# Swapping residues in a minibinder against a DUF732 protein

The target is a DUF732 domain-containing protein from Mycobacteriaceae.

Target sequence: MSLRSLARESAPAAIASAAAALVMAFGGAPHASAAPAPELEYLYNVMVRRHYNFPNSTEALNYGYGICDKVSRGESYGHLMGDLRSDLATSDEGEASYLMSYSVNLLCPQSIWQLRNSAAQYRPPAP

Starting binder: MRRRRVFRRLMREFRRAYRRKLRELRRQGLEDRARDLEELMSLAEEMMRGLFRRGAPPEVMEALHNSGMRLMQ

Predicted starting complex, target first:
Amino acid sequence: MSLRSLARESAPAAIASAAAALVMAFGGAPHASAAPAPELEYLYNVMVRRHYNFPNSTEALNYGYGICDKVSRGESYGHLMGDLRSDLATSDEGEASYLMSYSVNLLCPQSIWQLRNSAAQYRPPAP
Amino acid sequence: MRRRRVFRRLMREFRRAYRRKLRELRRQGLEDRARDLEELMSLAEEMMRGLFRRGAPPEVMEALHNSGMRLMQ
């Protein structure tokens, strides 16, 4: 709900963004990708399968790459968990964990171990 | 040419699959997810057209197609 109210952007921008990302994945993107359409797979999981309520594909991708930037800069799993639970307006750590996993595994796989290492140190809050 | 024939076949198969998924979502009352799927399928079609226009070999187009088909299972 809160993600939708802040980011009503036009569909043309979303289409252009996705096309550019695909070219980066195939033709010369600085970020390595083994899958031919990792951004499409990310978008399907977060917008259709789990439906995190992003207003459009551009905002969903921006959010996922934002998670990637935070991980690459060393933000811990616990801080990310707090950020995502606040943004999603949820206490469900599982929903936040899925979004983190989709983002890193599909959009920035080079950072998988950085996220996993900090997740191994994470202690959920006591009930 | 083989490239064009592959492209047309993959587009037909992809459209058939996503229309089936759309019907499934709408039957379940999930109209907002159906609308998001329509946006994503338009995006995927444009990606495939872009690959075709840039001369991508059939194997690359098939990989994108197979990835999309796997998601809609």

All structures and outcomes here are computed predictions, and none has been checked by experiment.

## Trial 1: A63W

Binder Ala63, on helix 3, has no lasting contact with the target. Swapping it for tryptophan leaves predicted binding about the same. The new ring rests against target Ala16 and the binder shifts, but the added contact brings no evident benefit, so the starting sequence remains the working design.

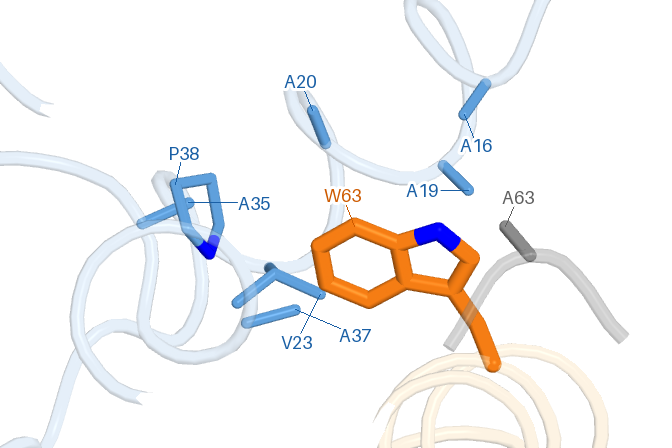
A63W near target Ala16, Ala19 and Ala20, with the old side chain in gray, the new one in orange and target residues in blue. Here and below, any dashes link polar atoms that lie close in one sampled model; the text goes by what most predictions agree on, which may be fewer bonds.

## Trial 2: L71R

Arginine replaces binder Leu71, a helix 3 residue that lies against target Glu41 and Tyr44 and hydrogen bonds to that tyrosine through its backbone. Predicted binding is far weaker, and the binder can no longer be placed reliably. A charged group is probably a poor substitute for leucine's nonpolar surface beside the aromatic ring. Leucine stays.

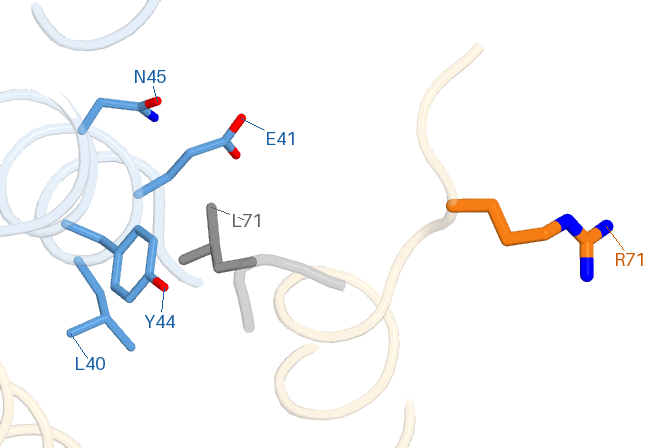
L71R overlaid on the earlier pose, with target Leu40, Glu41, Tyr44 and Asn45.

## Trial 3: L64V

Also on helix 3, binder Leu64 touches target Ala37. With the shorter valine in its place, predicted binding is stronger. The binder resettles, bringing its Val64 and Ser67 against target Pro36 and its Met47 against target Leu40. The gain may owe more to this overall seating than to valine itself. L64V enters the working design.

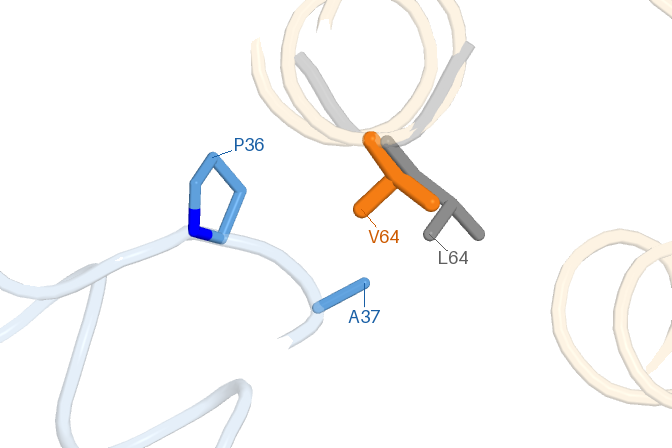
L64V beside target Pro36 and Ala37, with the old binder overlaid on the new pose.

## Trial 4: M47L

This swap puts leucine in place of binder Met47, which reaches from helix 2 to target Leu40. The result is much weaker predicted binding. Leucine keeps that contact and adds target Leu22, but the binder moves. Although helix 2 gains other contacts, binder Arg33 loses its hold on target His51 and the backbone of Val48 and Arg49. Methionine's flexible, unbranched chain may fit here more easily, and it is retained.

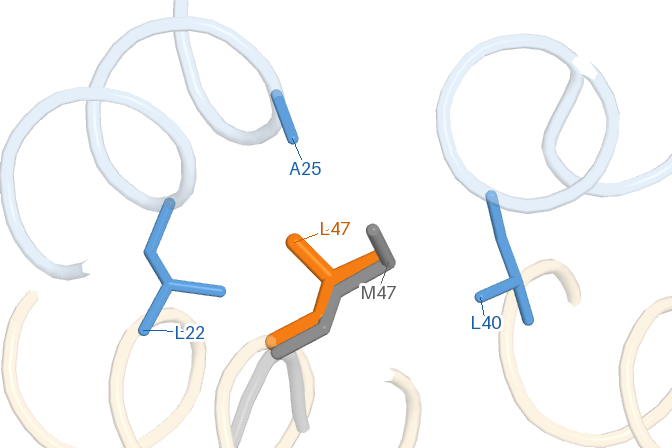
M47L with target Leu22, Ala25 and Leu40, shown in the new pose.

## Trial 5: S67T

Binder Ser67 sits on helix 3 against target Pro36, and threonine adds a methyl group to it. Predicted binding strengthens, so the swap is kept. The contacts do not explain why: in the shifted pose, Thr67 only grazes target Pro36, Ala37 and Glu41, while binder Met47 comes away from target Leu40.

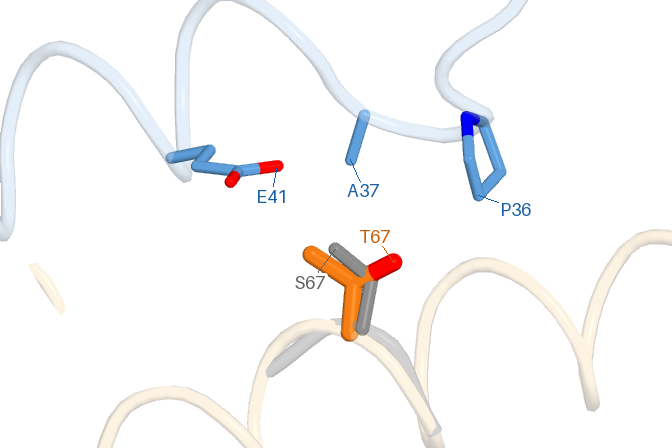
S67T with target Pro36, Ala37 and Glu41, shown in the new pose.

## Trial 6: E39S

On helix 2, binder Glu39 touches target Asn56 and Ser57, hydrogen bonding to both the side chain and backbone of the latter. Shortening it to serine weakens predicted binding. The new residue holds no consistent contact, probably because it lacks the reach and the carboxylate that made those bonds possible. The working design keeps glutamate.

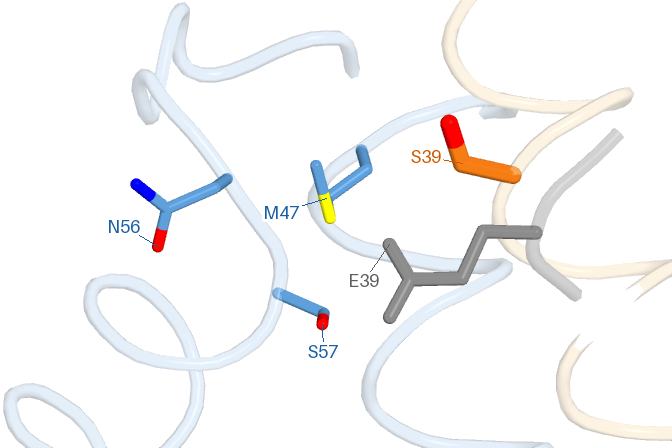
E39S near target Met47, Asn56 and Ser57.

## Trial 7: V60E

Binder Val60, a helix 3 residue with no regular partner on the target, becomes glutamate. Predicted binding comes out stronger. Glu60 has no regular partner either, so the effect appears indirect. Binder Leu40, Met47 and Thr67 gain contacts with target Met47, Pro36 and Ala37, respectively, while binder Ala63 leaves target Pro36. V60E is carried forward.

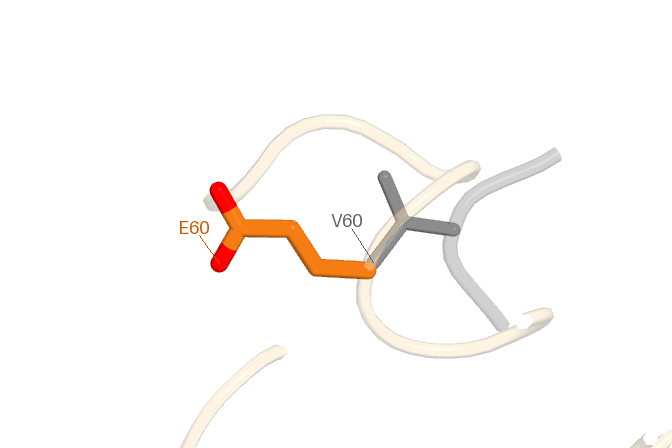
V60E, with no target residue near enough to draw.

## Trial 8: L40W

From helix 2, binder Leu40 nestles against target Leu43, Tyr44 and Met47. A tryptophan here makes little difference to predicted binding. The ring meets target Leu40, Tyr44 and Val48 in a shifted pose, where helix 2 picks up other contacts but binder Arg33 loses its hydrogen bonds. Gains and losses may cancel, and the swap is set aside.

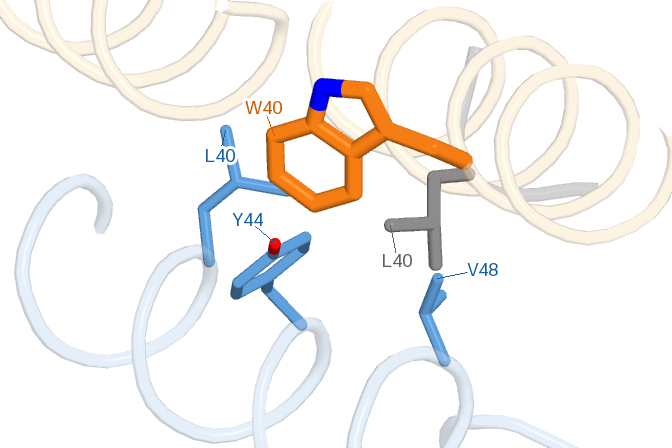
L40W with target Leu40, Tyr44 and Val48, shown in the new pose.

## Trial 9: K21R

Binder Lys21, on helix 1, just brushes target Tyr44. Changing it to arginine preserves the positive charge and gives weaker predicted binding. Arginine forms a hydrogen bond to that tyrosine, so the contacts leave the decline unexplained. Lysine remains.

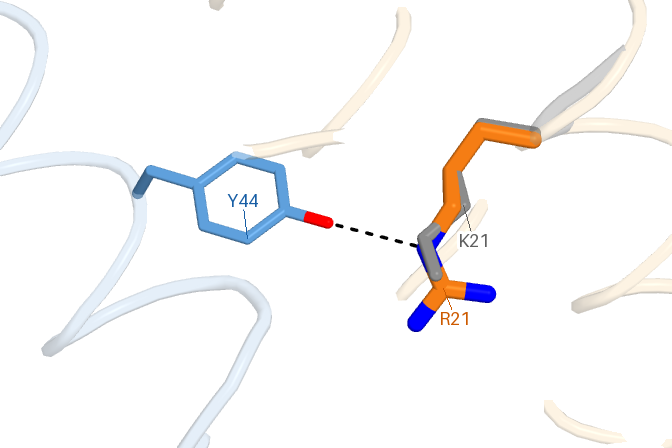
K21R beside target Tyr44, shown in the new pose.

## Trial 10: M47F

Binder Met47 now rests on target Pro36, and this trial replaces it with phenylalanine. Predicted binding weakens sharply. The ring contacts target Ala37 and Leu40, and the end of helix 3 gains contacts too. However, binder Glu39 no longer lies against target Asn56 and Ser57, and binder Thr67 loses target Ala37. Like branched leucine, a rigid ring may be unable to adapt as methionine does. The swap is dropped.

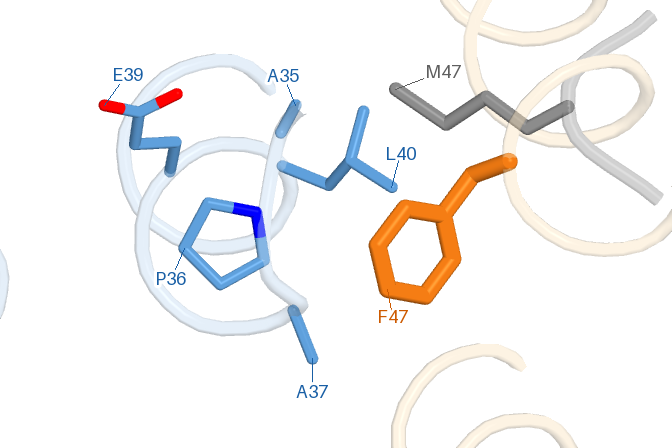
M47F among target Pro36, Ala37, Glu39 and Leu40.

## Trial 11: V64L

Binder Val64, in contact with target Pro36 and Ala37, goes back to leucine. Predicted binding is essentially unchanged. Leucine keeps both partners and reaches target Leu40, while binder Met72 gains target Tyr44 and binder Thr67 loses target Glu41. Valine stays, though its earlier advantage seems to have depended on the surrounding sequence and pose.

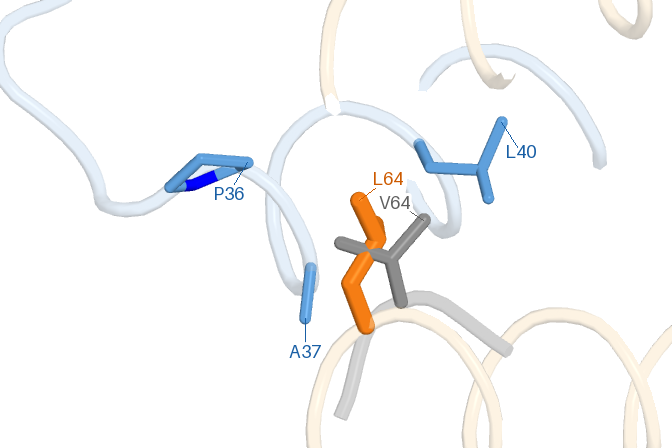
V64L with target Pro36, Ala37 and Leu40.

## Trial 12: V64I

Isoleucine lengthens the same binder valine by one carbon, next to target Pro36 and Ala37. Predicted binding holds about level. Of those two partners, Ile64 keeps only Pro36, and binder Thr67 again parts from target Glu41. The position appears to tolerate several aliphatic shapes, and the working design is unchanged.

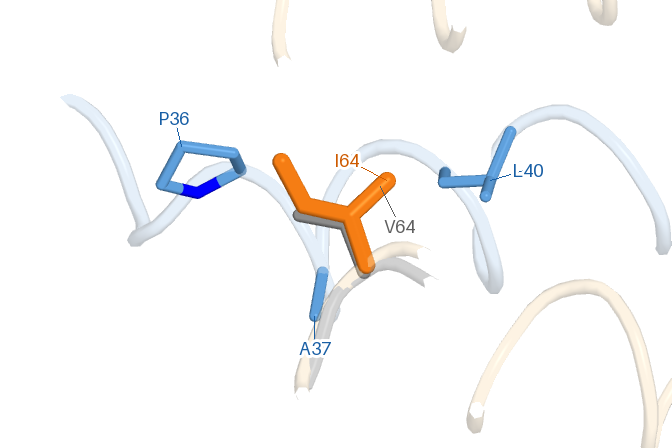
V64I with target Pro36, Ala37 and Leu40.

## Trial 13: A44V

Binder Ala44 points from helix 2 onto target Leu40. Enlarging it to valine yields stronger predicted binding. Valine meets the same leucine, plausibly filling the nonpolar space beside it more fully. The pose also shifts: binder Asp36 and Glu39 settle against target Val48, and Asp36 forms a salt bridge with target Arg49, while binder Arg33 lets go of target Val48, Arg49 and His51. Either effect could contribute, and A44V joins the working design.

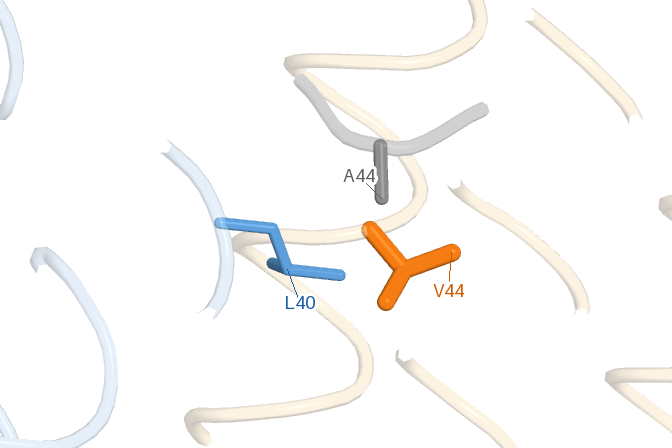
A44V beside target Leu40.

## Trial 14: H65F

Phenylalanine replaces binder His65, which sits on helix 3 without any sustained target contact. There is no clear change in predicted binding. The new ring does not engage the target either, which likely explains the result. Histidine is kept.

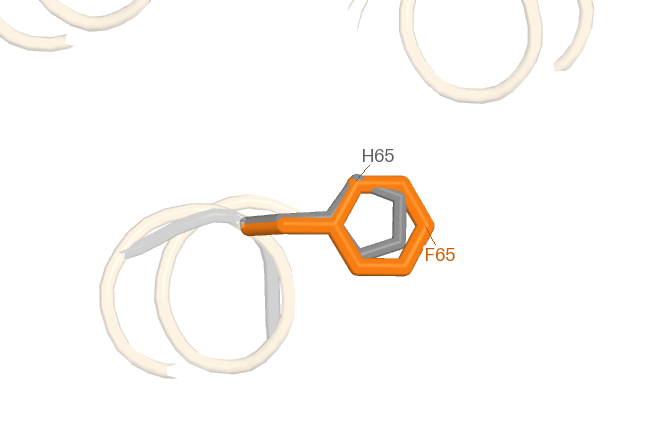
H65F, with no target residue close enough to show.

## Trial 15: E39D

In the current pose, binder Glu39 leans on target Val48. Aspartate, one carbon shorter with the same charge, gives similar predicted binding. It still touches that valine, suggesting that the extra length matters little in this arrangement. The swap is not adopted.

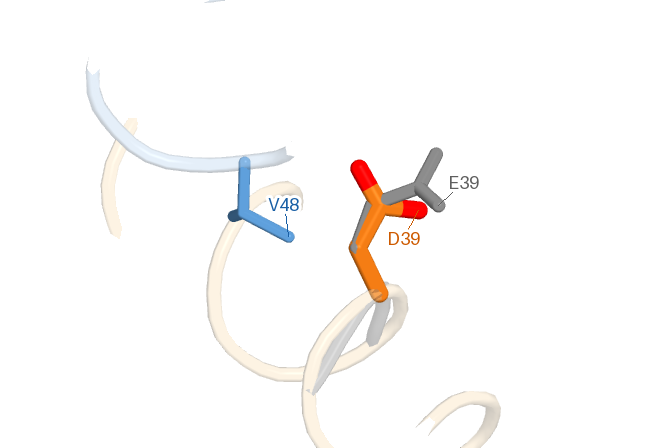
E39D beside target Val48.

## Trial 16: R15E

This swap reverses the charge of binder Arg15, a helix 1 residue with no stable target contact. Predicted binding hardly moves. Glutamate also stays out of the interface, so the charge here probably matters little to the target. Arginine stays.

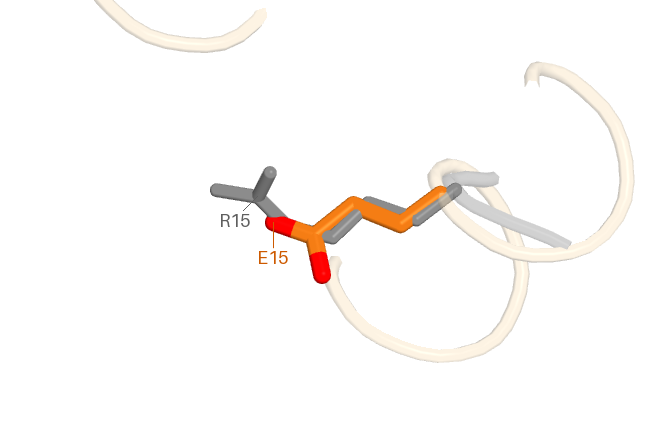
R15E, with no target residue within drawing range.

## Trial 17: D36W

Binder Asp36, on helix 2, touches target Val48 and pairs with the positive charge of target Arg49. With tryptophan there, predicted binding is far weaker. The binder takes up a different pose, with the ring against target Met47, Pro55 and Asn56. Losing the salt bridge while adding so much bulk probably undoes the previous fit. The working design retains aspartate.

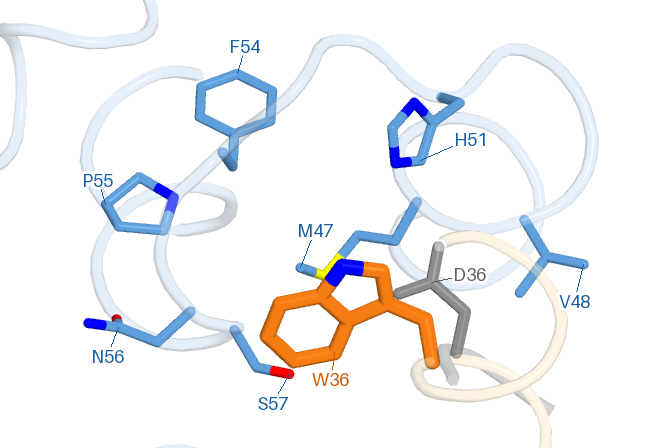
D36W with target Met47, Val48, Pro55 and Asn56, shown in the new pose.

## Trial 18: E60Q

Binder Glu60 by now touches target Pro36, and glutamine offers a similar shape without the charge. Predicted binding is much the same. Gln60 keeps the proline contact, which suggests that a negative charge is not essential here. Glutamate remains.

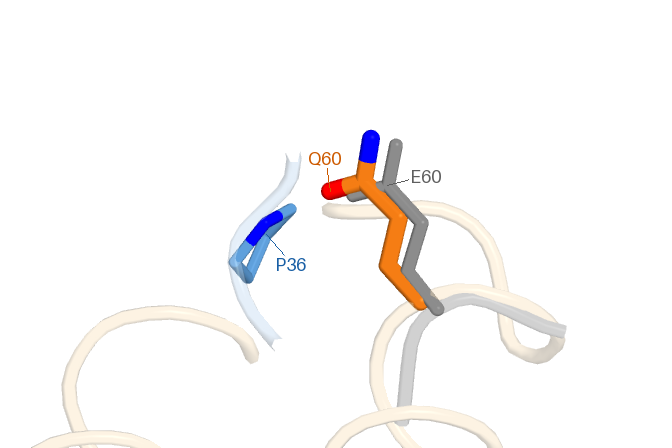
E60Q beside target Pro36.

## The design with A44V, V60E, L64V and S67T

The best design overall carries these four swaps, and its predicted binding is far stronger than that of the starting binder.

Final binder: MRRRRVFRRLMREFRRAYRRKLRELRRQGLEDRARDLEELMSLVEEMMRGLFRRGAPPEEMEAVHNTGMRLMQ

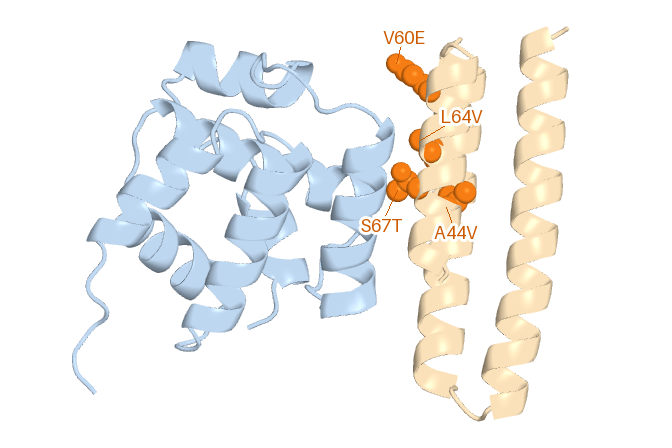
The final complex, with the target in pale blue, the binder in pale orange and the side chains changed by A44V, V60E, L64V and S67T as orange spheres.

## What this target wants from a binder

The predictions favor a largely nonpolar face on binder helices 2 and 3, covering target Pro36, Ala37, Leu40, Leu43 and Tyr44. In the confidently modelled final interface, binder Val44, Met47, Thr67 and Leu71 surround target Leu40. On the binder, valine is preferred to alanine at 44, threonine to serine at 67, and flexible methionine to leucine or phenylalanine at 47. Position 64 accepts valine, leucine or isoleucine in the later design where all three are compared. Binder Leu40 and Leu43 cover target Tyr44, while binder Leu51 and Glu60 meet target Pro36, with glutamine serving about as well at 60.

Polar contacts border this patch. Binder Asp36 and Arg70 form salt bridges with target Arg49 and Glu41, and binder Glu46 hydrogen bonds to target Ser57, although only the first pair is probed by a swap. Either acidic residue suits binder position 39.

The predictions argue most strongly against replacing binder Leu71 with arginine, Asp36 with tryptophan, or Met47 with leucine or phenylalanine. Serine at 39 and arginine at 21 are also disfavored, at least in the poses where they are tried. An added contact alone is a poor guide, so each swap is best judged by how the whole binder is predicted to sit afterward.